# Substitution series in a nanobody against a Xanthomonas DUF968 protein

The target was a DUF968 domain-containing protein from Xanthomonas.

Target sequence: MRHSTGTPTAEEVARFELSKEGPCMACVVRMAAGLLPQHLVVVGCDYNHCKSGNRRRGHLLGYALCVWHHRAHPMPRQTTSSTRDRYGPSLMDGSALFHGTYGSDDELIALQTEWIERQLVMA

Starting nanobody (VHH), numbered sequentially along the chain: QLQLVESGGGLVQAGGSMRLSCAASGTSRLLSMGWHRQAPGKQRELVAKIVLKNAYYDDSVKGRFTISRDNTKNTVYLQMNSLKVEDTAVYYCAAIDMRNLGPEYWGQGTQVTVSS

All structures and binding effects described here were predicted by computation, and none was measured in the laboratory.

## Round 1: L31D

Once L31D was introduced, the predicted interaction with the target weakened. In CDR1, L31 had packed against target A32 and L111, whereas the variant could not be placed with confidence. Aspartate presumably failed to reproduce the fit of leucine on this nonpolar patch. The starting design remained the running best.

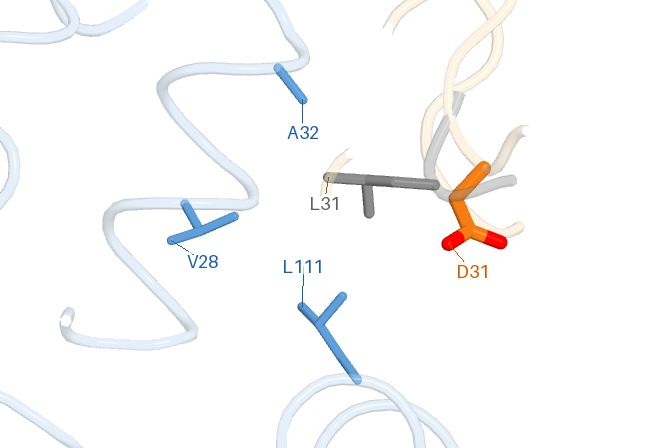
L31D beside target V28, A32 and L111, with the old side chain in gray, the new one in orange and target residues in blue. Dashes in these pictures mark polar contacts in a single prediction; only those that persist from model to model count as bonds in the text.

## Round 2: L31V

For predicted binding, L31V was strongly detrimental. No reliable complex was obtained. Valine is nonpolar but shorter than leucine and branched nearer the backbone, suggesting that contact with target A32 and L111 depended on shape as well as hydrophobicity.

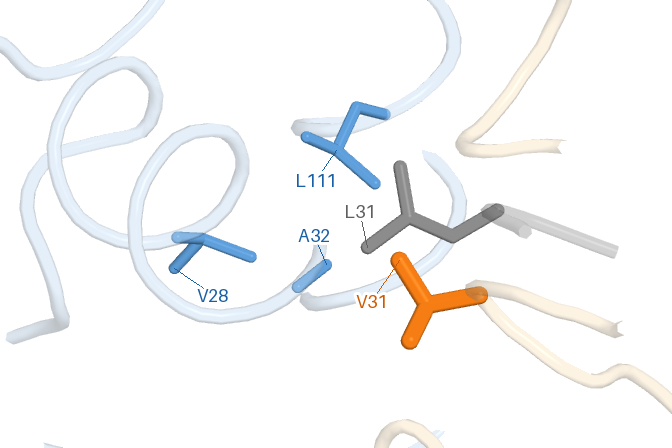
L31V with target V28, A32 and L111.

## Round 3: R99K

When R99K was made, predicted binding went down. In CDR3, R99 had formed salt bridges with target E114 and E117, packed against E114 and R118, and hydrogen-bonded to R118 through its backbone. The variant's placement was uncertain. Because lysine kept the charge, arginine's longer reach and broad guanidinium group probably mattered.

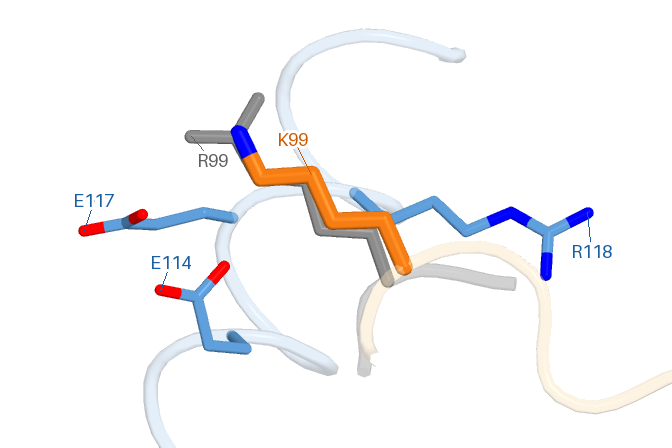
R99K with target E114, E117 and R118.

## Round 4: L52N

The L52N variant looked like a large step backward in the predictions. In CDR2, L52 had only grazed target V29, Y102 and E107, yet the variant lacked a well-defined binding mode. Such light contacts did not explain the size of the loss.

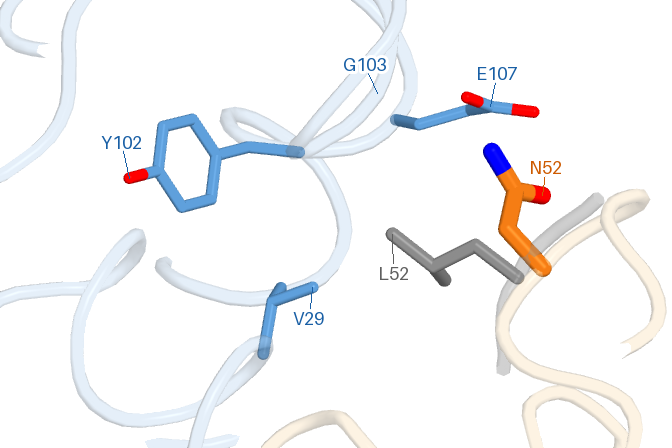
L52N, with the variant superimposed on the earlier design's pose, beside target V29, Y102, G103 and E107.

## Round 5: R29K

With R29K in place, the modelled interaction strengthened. Both arginine and lysine at this CDR1 position lay against target E114 and formed a salt bridge with it, so the contacts did not account for the gain. The variant became the running best.

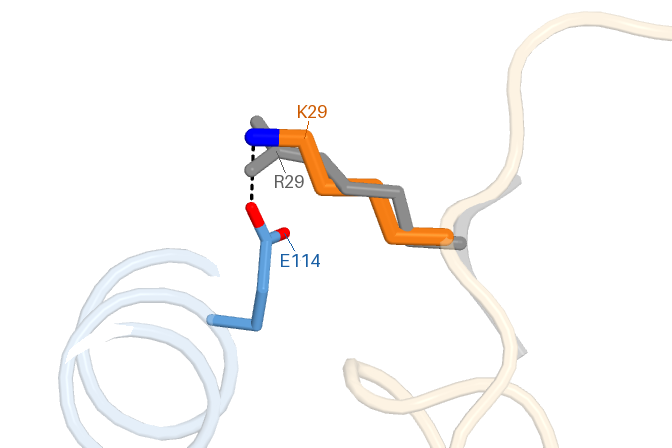
R29K with target E114.

## Round 6: Y56T

Y56T was highly unfavorable for computed binding. In CDR2, Y56 had rested on target A33, and the threonine variant yielded no dependable arrangement. A short side chain probably could not cover the small alanine as the aromatic ring had.

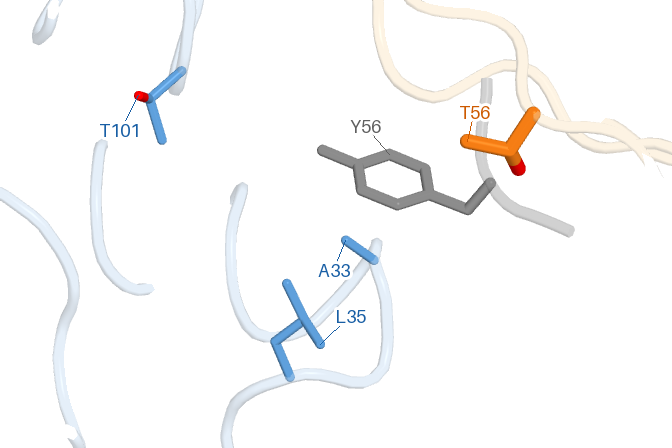
Y56T with target A33, L35 and T101.

## Round 7: I96N

When I96N was made, predicted binding fell sharply. In CDR3, I96 had contacted target A32, but the variant could not be reliably positioned. An alanine methyl group offers an amide no hydrogen-bonding partner, and a close nonpolar fit was probably lost.

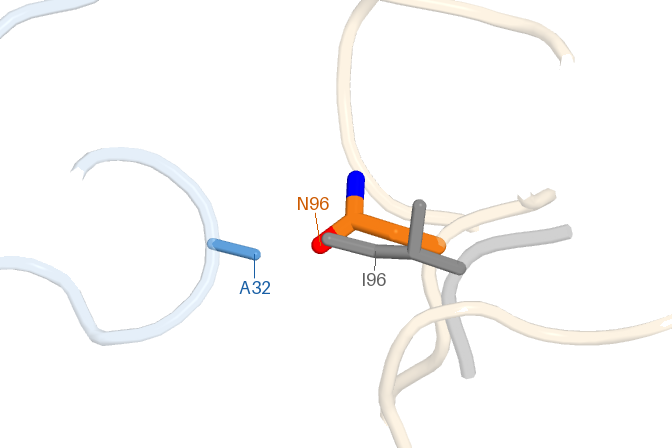
I96N with target A32.

## Round 8: R99Y

The R99Y variant appeared to be a setback for modelled binding. Tyrosine preserved packing against target E114 and R118 but lost the salt bridge to E114 and the backbone hydrogen bond to R118. Packing alone apparently did not replace arginine's polar interactions.

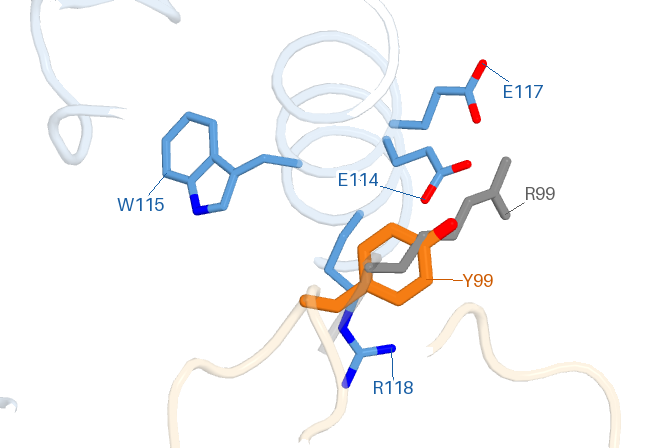
R99Y with target E114, W115, E117 and R118.

## Round 9: I96V

Once I96V was introduced, the predicted interaction weakened greatly. The geometry of the complex became uncertain, although valine is nonpolar and only one carbon smaller. This suggested that packing against target A32 required the full length of isoleucine.

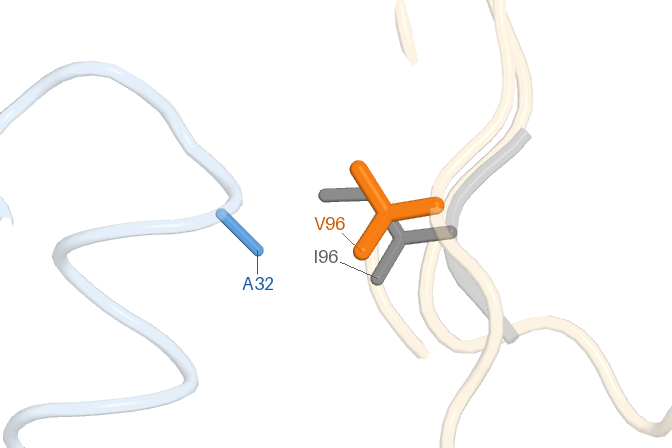
I96V with target A32.

## Round 10: R99E

For predicted binding, R99E was detrimental. Glutamate gave up the contacts with target E114 and the backbone hydrogen bond to R118, instead forming a salt bridge with R118 and lying against R118 and M122.

Elsewhere, binder L31 gained contact with target V28, and binder D97 formed a salt bridge with target R118. Binder N54 lost its hydrogen bond to the target T101 backbone, and binder N100 its packing against R118. The new interactions apparently did not offset these losses.

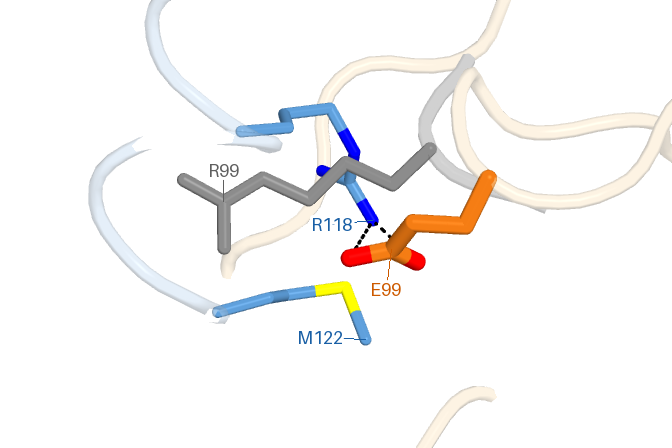
R99E, with the old binder superimposed on the new pose, beside target R118 and M122.

## Round 11: M98W

When M98W was made, computed binding dropped steeply. In CDR3, M98 had lain against target L111 and E114, and no convincing complex emerged with tryptophan. The rigid indole was probably a poor match for a space that suited flexible methionine.

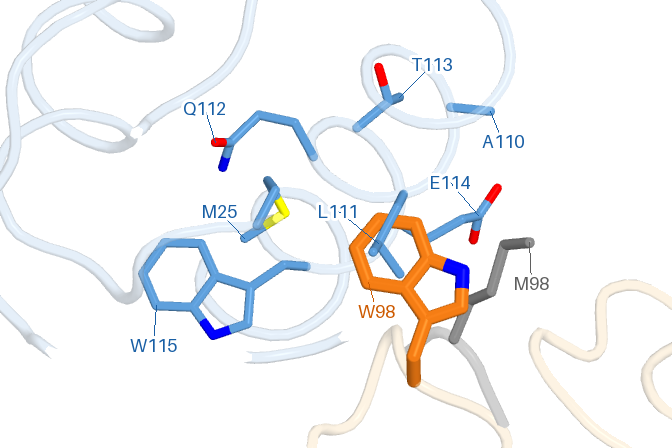
M98W, with the variant superimposed on the earlier design's pose, beside target M25, A110, L111, Q112, T113, E114 and W115.

## Round 12: M98K

The M98K variant looked like a step backward in predicted affinity. Lysine retained the packing against target L111 and E114, so the contacts alone did not explain the decline. Placing a charge near nonpolar L111 may have carried a cost, and no salt bridge with E114 appeared in compensation.

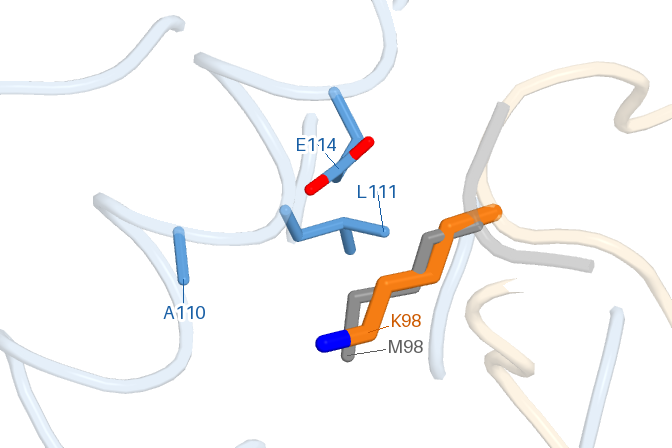
M98K with target A110, L111 and E114.

## Round 13: N100D

Once N100D was introduced, the predicted interaction strengthened. In CDR3, N100 had packed against target R118, whereas aspartate made no persistent target contact in this model. Longer-range attraction to the positive R118 was plausible, although the contacts did not establish a cause. The running best now carried R29K+N100D.

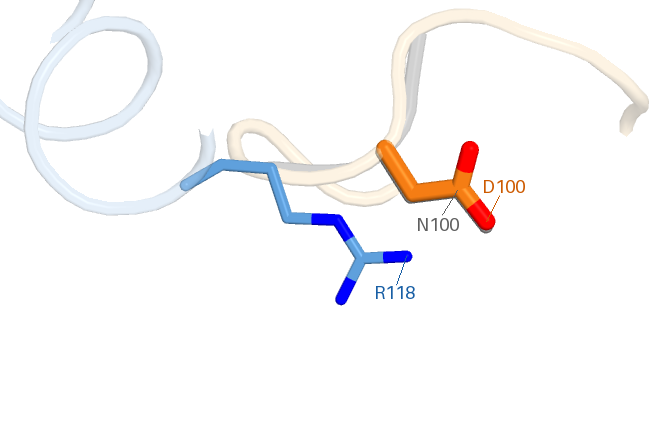
N100D with target R118.

## Round 14: G102T

For modelled binding, G102T was essentially neutral. Glycine and threonine at this CDR3 position each made only marginal contact with target Q38, consistent with a site at the edge of the interface. The substitution was not carried forward.

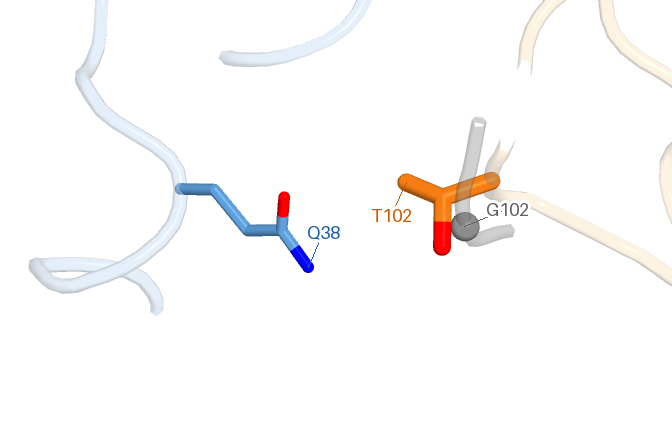
G102T with target Q38.

## Round 15: Y56T

When Y56T was made in the updated running best, predicted binding again went down sharply. Tyrosine had still rested on target A33, and its replacement again left the complex poorly defined. The gain from N100D evidently did not make this CDR2 residue dispensable.

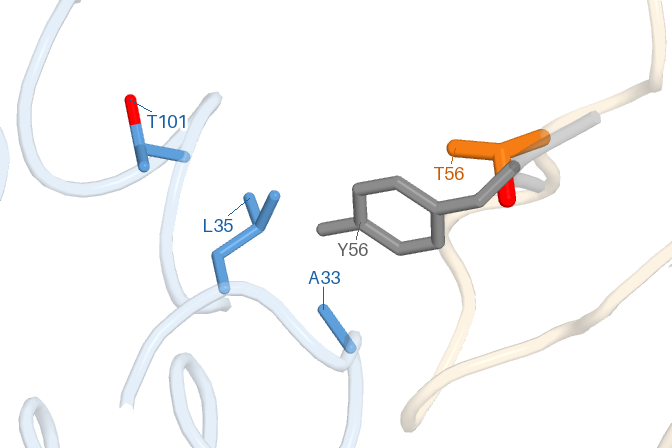
Y56T with target A33, L35 and T101.

## Round 16: L31T

The L31T variant appeared to be a major setback in the predictions. It had no trustworthy placement on the target. Like valine, threonine is short and β-branched, and it probably could not span target A32 and L111 as leucine had.

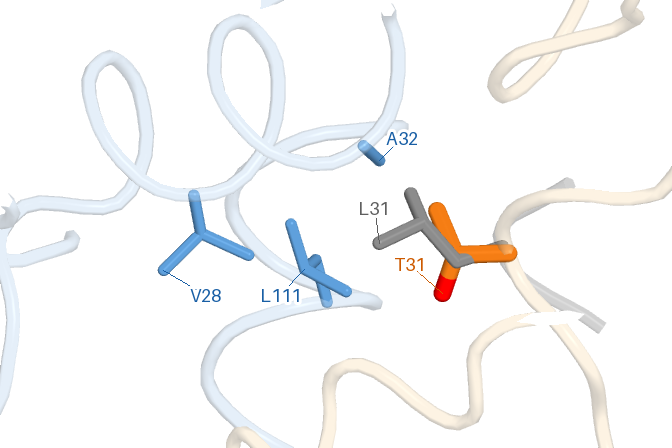
L31T with target V28, A32 and L111.

## Round 17: M98Y

With M98Y in place, the computed interaction weakened greatly. Tyrosine kept contact with target L111 and E114, reached W115 and hydrogen-bonded to E114. Binder L31 and L101 also gained contacts with target V28 and P23, respectively.

However, binder R99 lost its salt bridge with target E114 and its packing against E117, and came close to the like-charged R118. Binder L52 also lost its packing against target E107. Accommodating the ring appeared to disturb neighboring interactions worth more than those it added.

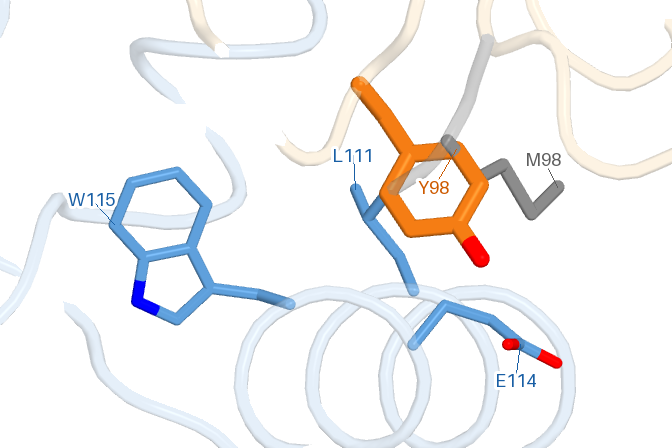
M98Y with target L111, E114 and W115.

## Round 18: L101P

For predicted binding, L101P was beneficial. In CDR3, leucine had contacted target V28 and W115. Proline kept only V28, and binder R99 lost its packing against target E117. These losses did not explain the gain, but proline restricts the backbone and may have stabilized a favorable loop shape. L101P joined R29K+N100D in the running best.

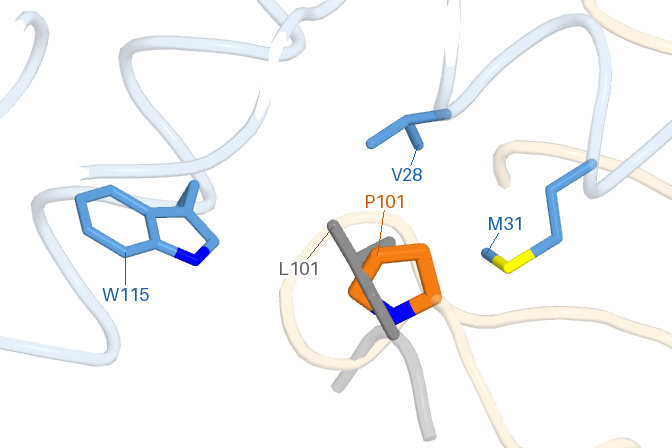
L101P with target V28, M31 and W115.

## Round 19: L31F

When L31F was made, predicted binding fell steeply. The variant could not be confidently positioned. Phenylalanine preserved hydrophobicity, but its ring was probably too bulky for the space that leucine had occupied against target A32 and L111.

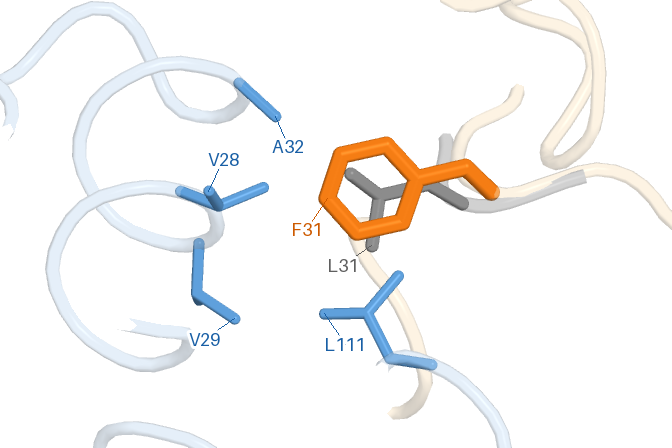
L31F with target V28, V29, A32 and L111.

## Final design

The best design overall carried R29K+N100D+L101P. It was predicted to bind far better than the starting nanobody, and its interface was modelled with confidence.

Final sequence: QLQLVESGGGLVQAGGSMRLSCAASGTSKLLSMGWHRQAPGKQRELVAKIVLKNAYYDDSVKGRFTISRDNTKNTVYLQMNSLKVEDTAVYYCAAIDMRDPGPEYWGQGTQVTVSS

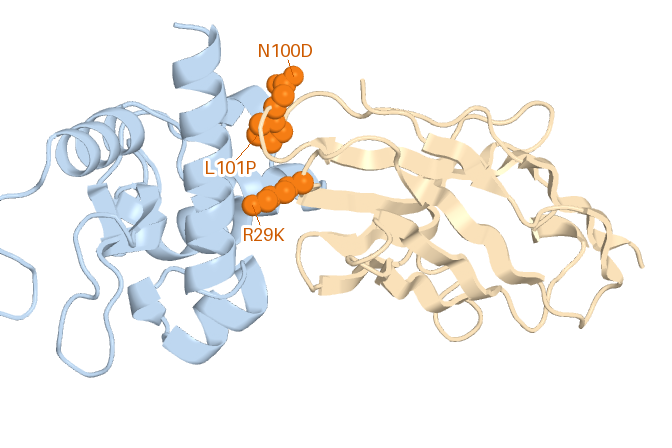
The whole final complex, with the target in pale blue, the binder in pale orange and side chains that differ from the start as orange spheres.

## What the target wants from a binder

The predictions favored closely fitted side chains on the nonpolar faces of the target helices: binder L31 against target A32 and L111, I96 against A32, Y56 against A33, and M98 against L111 and E114. Leucine was also strongly preferred to asparagine at binder position 52. Binder V51 covered target V29, A32 and A33, while binder K49 and N54 hydrogen-bonded to the target backbone, although these three positions were not varied.

Around this core, the predictions favored complementary charges, with lysine at binder position 29 and arginine at 99 both paired with target E114. In the final model, the unvaried binder K53 paired with target E107, and binder D100 formed a salt bridge with target R118 that had not been evident when the substitution was introduced. Proline was preferred to leucine at binder position 101, beside target V28.

The changes to avoid, according to the predictions, were shorter, polar or aromatic replacements for binder L31, smaller side chains at 56 and 96, aromatic rings or lysine at 98, and loss of arginine at 99. Even conservative substitutions such as I96V and R99K reduced predicted binding, suggesting that side-chain shape mattered alongside chemical class.